Side-chain changes in a minibinder against a Streptomyces RICIN domain-containing protein

A surface built largely from loops, where small polar residues and exposed backbone lie among a few charges, offers a binder little to grip. Polar groups there must give up water, and a partner has to repay that cost. Such was the site on the target, a RICIN domain-containing protein from Streptomyces, approached here by a 93-residue minibinder. None of these binders was made or assayed, and all structures and binding effects were computed.

Target sequence: MSDTSDADTKTSSDKVVADSKDGTVAGRTLTGLQSGKCLSGGSAGALLTIRTCDGAADQRWDFRPDGTARSLGLCMDLVGASKDNGTAIRVAACTGAAAQQFHLNATEDLVAQYAAKCVDVYDRRSADGTRAVLWPCTGAANQTWTRQ

Starting binder sequence: DEEVVKEALKEIKKDAEEFKEVLKDPESPLVVFIRLKDEDGNIEYVRSVAKSLDEVEKVLYEYSEGIENVRIKYKTPDGKVERKIYELKFPSQ

Computed backbone of the complex, before any changes:
């Protein structure tokens, strides 16, 4: 089994964005290259989708030193801790579980380390509300995320 | 299988000057994505990090059976992520 999926990410780990002071929302947007839209969470249990970038707090992602990607204090999470292709991705309370380990690597692949797979916009669609799912890393534009 | 790799390498080498410029920065490797289809029609993906064109060649020969396309992603000196796609199976029309 190949063990190459995360090597690039670790070489860039020294860049840490300072936390905002009280009253501001931490994190940056993740804009999909194909859609031009923002990866969006929501309240606990919400499935990740893309949506027009509107500045909302649920579109801001803070990549923490502990390996979690957080929006509104909630962690990006593989539903059911599944490694299967097509697994839904949600926001959930941060537990420290391996299914909440996500990295944006140097080539803008958003990698779920537990599964050695990538965050993929379903069926290459661009419409608001399109789900983000777990899928093998393909290098395609629907798996490429620019942090802004 | 080996003929497909030779064809892919021929196309990849057309971009070699650009790749060599990128590889001057040791923190900017090429990331190679290979889409494979086996005899039963099952799709597999291989992702590999290459720090030289020789390493690209090596991974293509390692996974030579069933290559449908190769994608190479890399970060240019100005910080942008670029992608080259090498399709090796084309419709007849």
């Amino acid at each position: 089994m190949s063990d190459t999926s995360d090597a690039d990410t670790k070489t860039s780990s020294d860049k840490v964005v300072a936390d905002s002071k009280d009253g501001t929302v931490a994190g940056r947007t993740l804009t999909g290259l194909q859609s031009g839209k923002c990866l969006s969470g929501g309240s606990a249990g919400a499935l990740l989708t893309i949506r027009t970038c509107d500045g909302a707090a649920d579109q801001r992602w803070d990549f923490r030193p502990d390996g979690t990607a957080r929006s509104l204090g909630l962690c990006m999470d593989l539903v059911g801790a599944s490694k299967d292709n097509g697994t839904a991705i949600r926001v959930a309370a941060c537990t420290g579980a391996a299914a909440q380990q996500f990295h944006l690597n140097a080539t803008e692949d958003l990698v779920a380390q537990y599964a050695a797979k990538c965050v993929d916009v379903y069926d290459r669609r661009s419409a608001d509300g399109t789900r983000a799912v777990l899928w093998p890393c393909t290098g395609a534009a629907n798996q490429t995320w620019t942090r802004q | 299988d080996e003929e497909v790799v030779k064809e892919a390498l021929k196309e990849i080498k057309k971009d070699a000057e650009e790749f060599k410029e990128v590889l001057k920065d040791p923190e900017s490797p090429l990331v190679v994505f290979i889409r494979l289809k086996d005899e039963d029609g099952n799709i597999e993906y291989v992702r590999s990090v290459a720090k030289s064109l020789d390493e690209v060649e090596k991974v293509l020969y390692e996974y030579s059976e069933g290559i449908e396309n190769v994608r190479i992603k890399y970060k240019t000196p100005d910080g942008k992520v670029e992608r080259k796609i090498y399709e090796l199976k084309f419709p007849s029309q």

The binder presented four strands. Its Phe33 and Tyr45 lay along the target loop from Pro136 to Gly139, while its Lys73 and Val81 met the target stretch from Thr107 to Asp109. Each mutant was built on, and compared with, the best design so far, called the baseline.

The first mutant combined Y74W and V81L, and its predicted binding was weaker. On the binder's third strand, Tyr74 had only grazed target Thr107, while Val81, on the fourth, had rested against target Thr107 and Glu108. Both replacements added bulk, but the model could not place the mutant reliably, so crowding remained a guess.

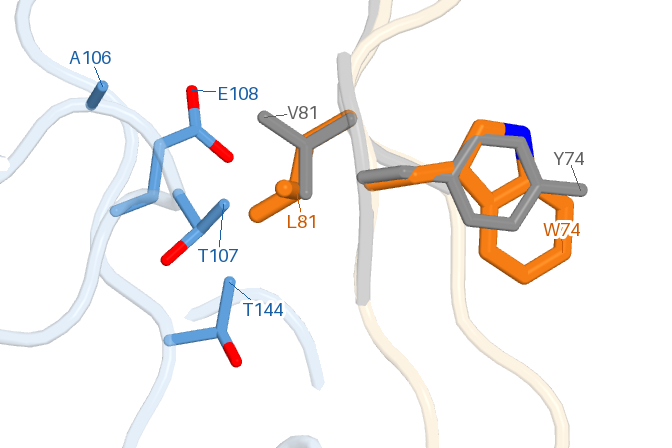
V81L and Y74W overlaid on the baseline pose near target Thr107 and Glu108, with old side chains gray, new ones orange and target residues blue. Only one of the repeated predictions is pictured each time, with dashes for its possible hydrogen bonds; the text follows the consensus of the predictions, so the two can differ.

Y45M with K73L was also expected to hurt, and gave no dependable complex. Binder Tyr45, on the second strand, had covered target Pro136 and Thr138. Binder Lys73 had formed a salt bridge with target Asp109 and hydrogen bonds to target Thr144 and the Thr107 backbone. A leucine side chain can make none of these bonds, a plausible cost alongside the lost aromatic ring.

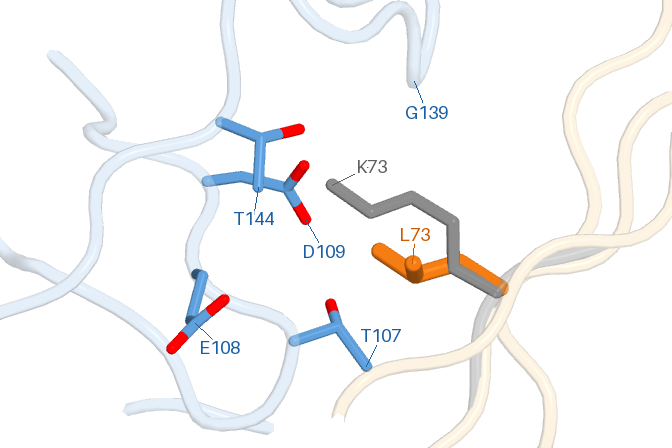
K73L overlaid on the baseline pose near target Thr107, Asp109 and Thr144.

A mutant carrying F33E, R47E and Y74K was less likely to bind, by the model, and its position was uncertain. Phe33, on the binder's first strand, had lain against target Cys137, Thr138 and Gly139, whereas binder Arg47 and Tyr74 had made only glancing contact. The new glutamates may have been repelled by nearby target Asp109.

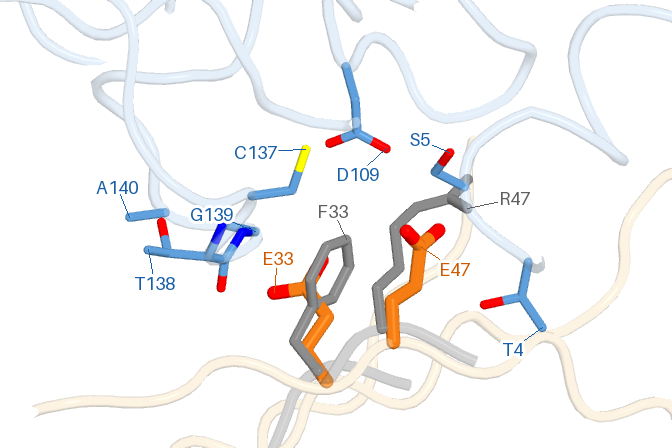
R47E and F33E overlaid on the baseline pose near target Asp109, Cys137 and Thr138.

With R71N, K75R and V81I, the modelled interaction got stronger, and this mutant became the baseline. Binder Arg71, on the third strand, had touched target Ala140 but stood close to the like charge of target Arg124. Neutral Asn71 removed that pairing and hydrogen-bonded to the target's Thr138 backbone. Binder Arg75 formed a salt bridge with target Glu108 that lysine had not, and Ile81 kept valine's contacts. Either polar change could have contributed.

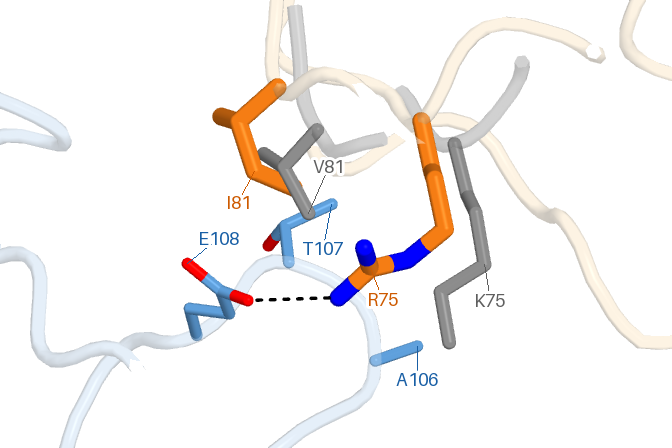
V81I and K75R beside target Ala106, Thr107 and Glu108.

Y45F and K73T together were predicted to diminish binding sharply, leaving no credible pose. Threonine at binder position 73 was uncharged and probably too short to replace lysine's bonds to target Thr107, Asp109, Gly139 and Thr144. Phenylalanine kept the ring that had met target Pro136 and Thr138, but lacked the hydroxyl.

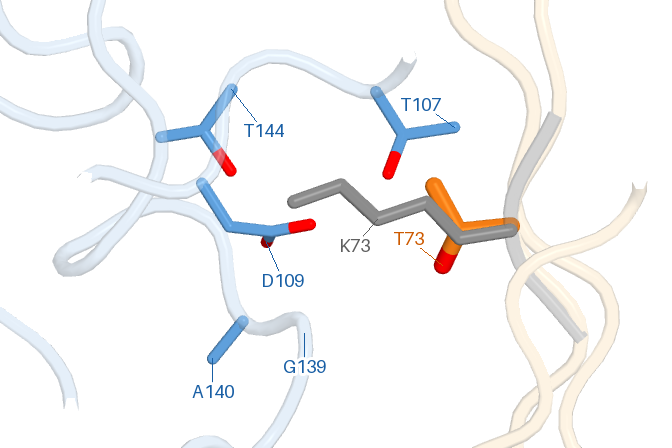
K73T overlaid on the baseline pose near target Thr107, Asp109 and Thr144.

Pairing Y45F with N71S made predicted binding much weaker, again without a reliable placement. The shorter serine may have missed the target's Thr138 backbone, which binder Asn71 had reached. The hydroxyl of binder Tyr45 had shown no hydrogen bond to the target, so the contacts did not explain any cost of removing it.

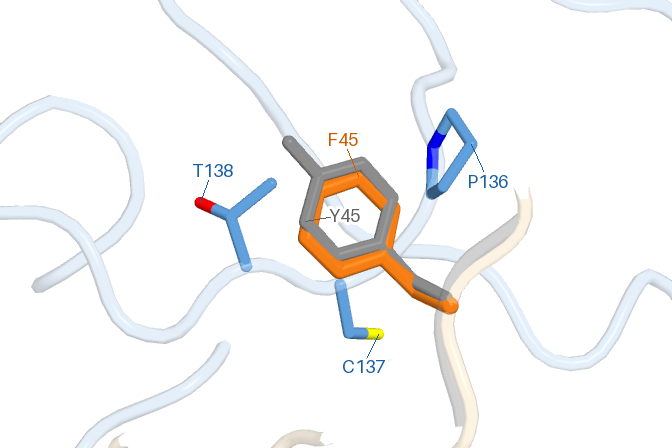
Y45F overlaid on the baseline pose near target Pro136, Cys137 and Thr138.

R75N with R83Y was expected to hurt greatly, and the model did not settle on a complex. Asparagine gave up the salt bridge from binder Arg75 to target Glu108. On the binder's fourth strand, Arg83 had merely skimmed target Gly139, Ala140 and Ala141, where a rigid ring may have fitted poorly.

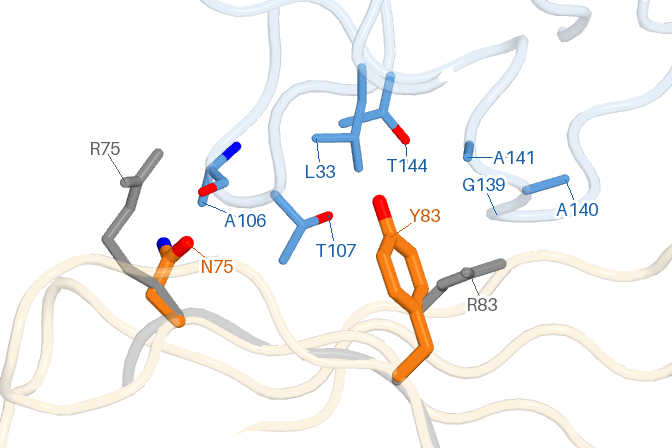
R83Y and R75N overlaid on the baseline pose near target Ala106, Thr107, Gly139 and Ala140.

The E27D and K73R mutant was far less likely to bind, by the model, although both charges were conserved. No trustworthy pose emerged. Glu27, in a binder loop, had only brushed target Ala106, so suspicion fell on position 73. Arginine's broad, flat tip may not have suited the space where lysine's compact amine met target Thr107, Asp109 and Thr144.

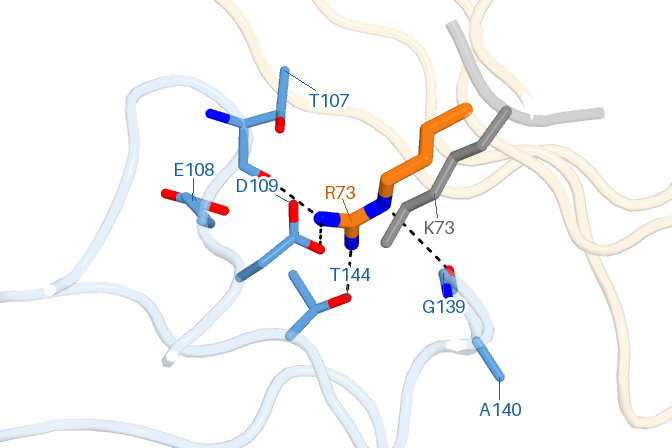
K73R beside target Thr107, Asp109, Gly139 and Thr144.

F33Y plus R83V was predicted to boost binding, and both mutations were carried forward. Binder Tyr33 retained the ring contacts with target Cys137, Thr138 and Gly139, and its hydroxyl added hydrogen bonds to target Thr107 and Asp109. Binder Val83 stayed marginal. Elsewhere, binder Arg47 left target Cys137 to hydrogen-bond with Thr107 and form a salt bridge with Asp109, and binder Ile81 reached target Thr144. This richer polar network was a likely source of the gain, though neither mutation was tried alone.

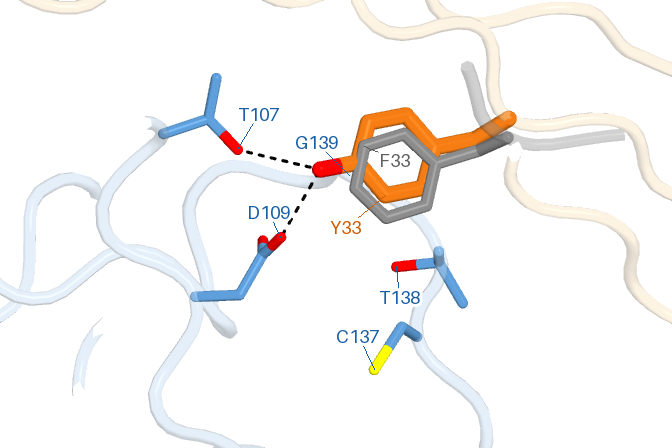
F33Y beside target Thr107, Asp109 and Cys137 to Gly139.

Under Y33F, R47V and N71R, the modelled interaction got much weaker. Binder Phe33 still lay on the target's Cys137 to Gly139 loop, and Val47 touched Cys137, but the bonds from both positions to target Thr107 and Asp109 were gone. Binder Arg71 traded the hydrogen bond to target Thr138 for renewed proximity to positive Arg124. Nonpolar contact apparently could not offset these losses.

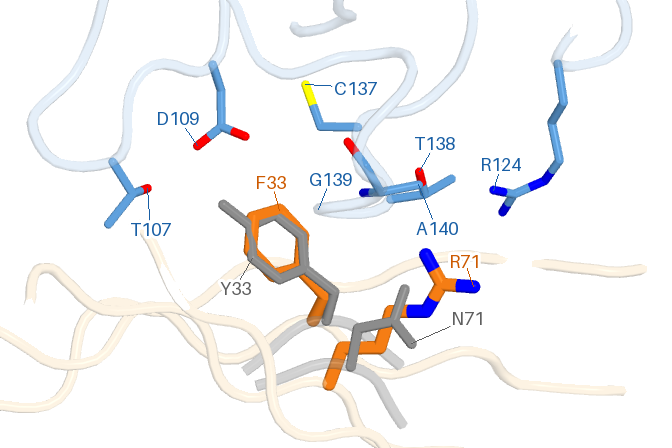
Y33F and N71R beside target Thr107, Asp109, Arg124 and Thr138.

Introducing R75F and I81F was expected to hurt badly, and no convincing complex formed. Binder Arg75 had bonded to the target's Ala106 backbone and Glu108 carboxylate, which phenylalanine cannot do. Binder Ile81 had fitted against target Thr107, Glu108 and Thr144, where a ring may have been too large.

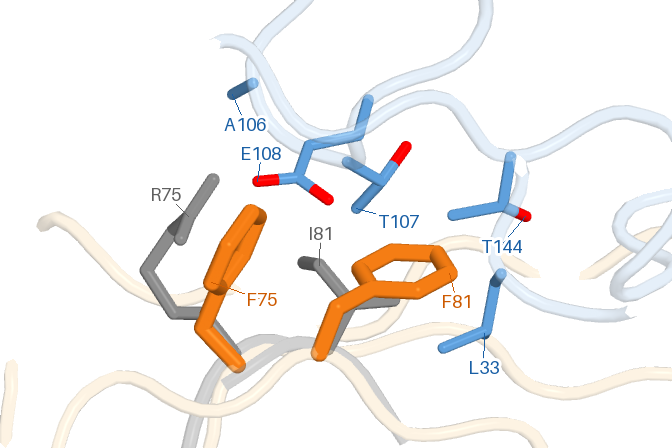
I81F and R75F overlaid on the baseline pose near target Ala106, Thr107 and Glu108.

For Y33K with K73L, predicted binding was far weaker and the pose unresolved. Binder Tyr33 and Lys73 had both bonded to target Thr107 and Asp109. The mutant still offered a lysine in this region, but from another strand and at the expense of the ring, suggesting that charge alone was not enough.

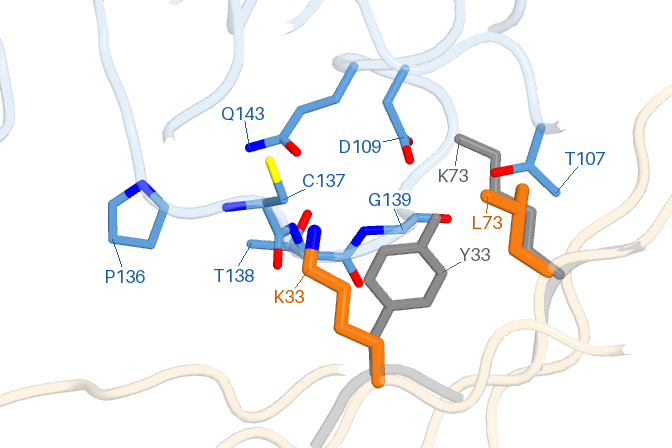
Y33K and K73L overlaid on the baseline pose near target Thr107, Asp109 and Thr138.

Y45F, R47Q and K73A were jointly predicted to diminish binding severely, with no secure placement. The binder lost the positive charges of Arg47 and Lys73, both partners of target Asp109, which probably left that carboxylate poorly compensated. Any effect of altering binder Tyr45, beside target Pro136, could not be separated.

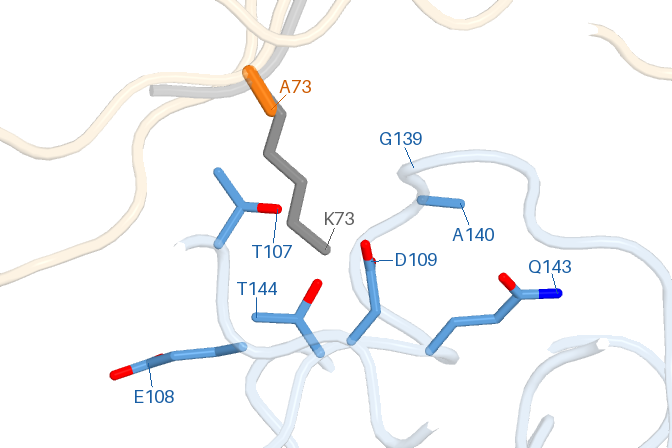
K73A overlaid on the baseline pose near target Thr107, Asp109 and Thr144.

The Y33F and R47I mutant was less likely to bind, by the model. Binder Phe33 kept the ring contacts and Ile47 hardly reached the target, so neither bonded to target Thr107 or Asp109. Binder Lys73 gained a hydrogen bond to the target's Gly139 backbone, but it and Ile81 packed less against target Thr144. The decline was milder than with Y33F, R47V and N71R, perhaps because Asn71 remained.

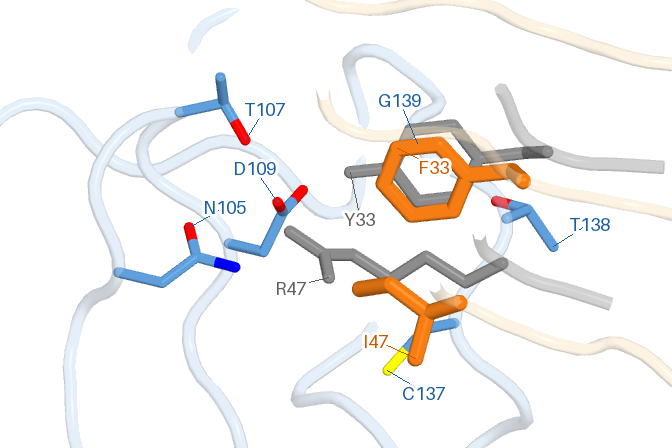
Y33F and R47I beside target Thr107, Asp109 and Cys137.

Truncation by K73A and I81A made the modelled interaction much weaker and left the binder's position in doubt. Binder Lys73 and Ile81 had both lain against target Thr107 and Thr144. Methyl groups probably left a gap there, besides removing lysine's salt bridge to target Asp109.

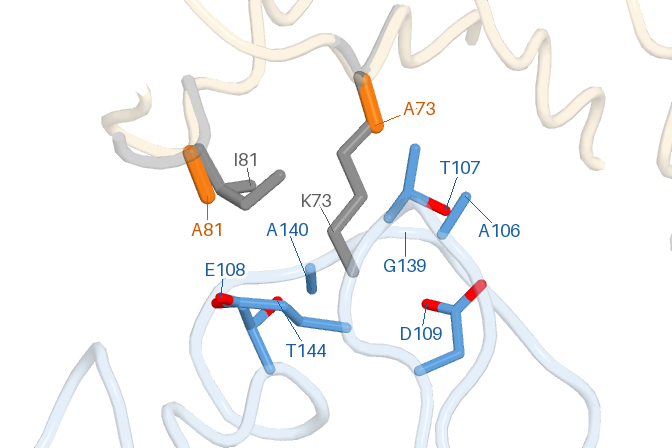
K73A and I81A overlaid on the baseline pose near target Thr107, Asp109 and Thr144.

R35I with N69E was expected to help, and became the new baseline. Neither binder position had kept steady contact with the target. Now Ile35, on the first strand, leaned on target Thr138, and Glu69, on the third, formed a salt bridge with target Arg124. Binder Ile43 met target Pro136, while binder Tyr45 shifted from target Thr138 to Cys137 and hydrogen-bonded to the Ala116 backbone. Although binder Tyr33 lost target Cys137, the wider, charge-matched interface plausibly explained the gain.

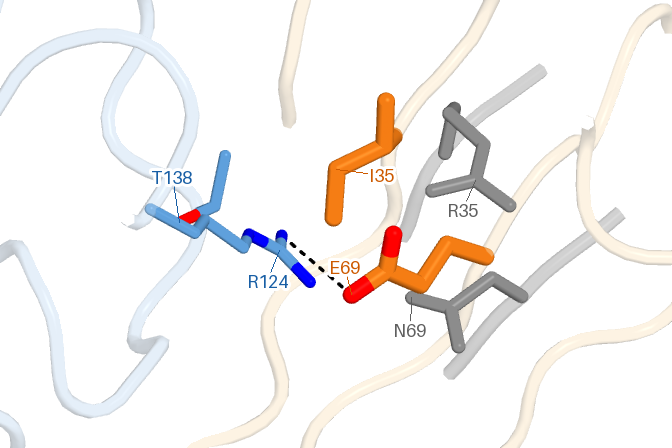
R35I and N69E beside target Arg124 and Thr138.

With I43S and V83H, predicted binding was much weaker. Binder His83 gained what valine had lacked, settling against target Leu33, Ala140 and Ala141 and hydrogen-bonding to the Gly139 backbone. However, Ser43, on the binder's second strand, lost target Pro136. Binder Tyr45 exchanged its hydrogen bond to target Ala116 for one to Trp135, and binder Arg47 lost its bond to target Thr107. The new contacts seemingly did not repay this disruption.

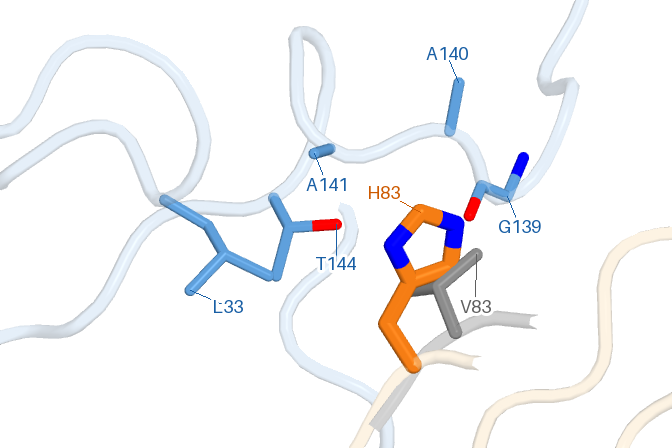
V83H beside target Leu33, Gly139, Ala140 and Ala141.

The best design overall therefore carried F33Y, R35I, N69E, R71N, K75R, V81I and R83V. Its predicted binding was much stronger than that of the starting binder, and its interface was modelled with confidence.

Final binder sequence: DEEVVKEALKEIKKDAEEFKEVLKDPESPLVVYIILKDEDGNIEYVRSVAKSLDEVEKVLYEYSEGIEEVNIKYRTPDGKIEVKIYELKFPSQ

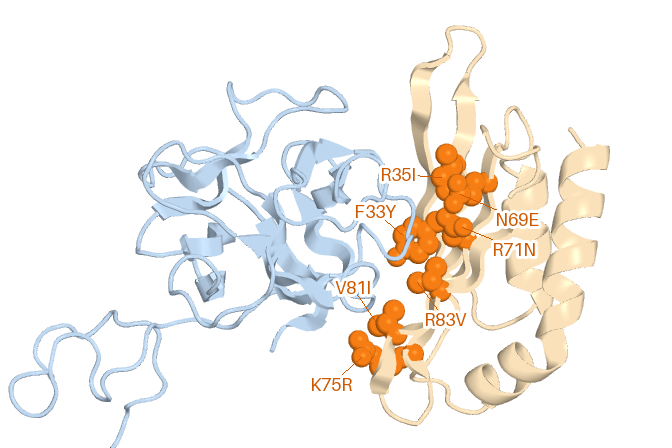
The final complex, with the target pale blue, the binder pale orange and side chains that differ from the start as orange spheres.

Because mutations always came in groups, the preferences at single positions remained inferences. The predictions favored a polar center in which binder Tyr33, Arg47 and Lys73 supplied a hydroxyl and positive charges to target Thr107 and Asp109. Around it they favored aliphatic binder side chains, with Val31 and Ile81 on target Thr107, Ile35 on Thr138 and Ile43 on Pro136. Binder Tyr45, Asn71 and Arg75 provided hydrogen bonds to the target backbone at Ala116, Thr138 and Ala106, respectively, and acidic binder Glu69 matched target Arg124.

The predictions disfavored every mutant that replaced binder Lys73 or Tyr45, even conservatively. They also argued against nonpolar or acidic residues at binder position 47, a positive charge facing target Arg124, and rings at binder positions 75, 81 and 83.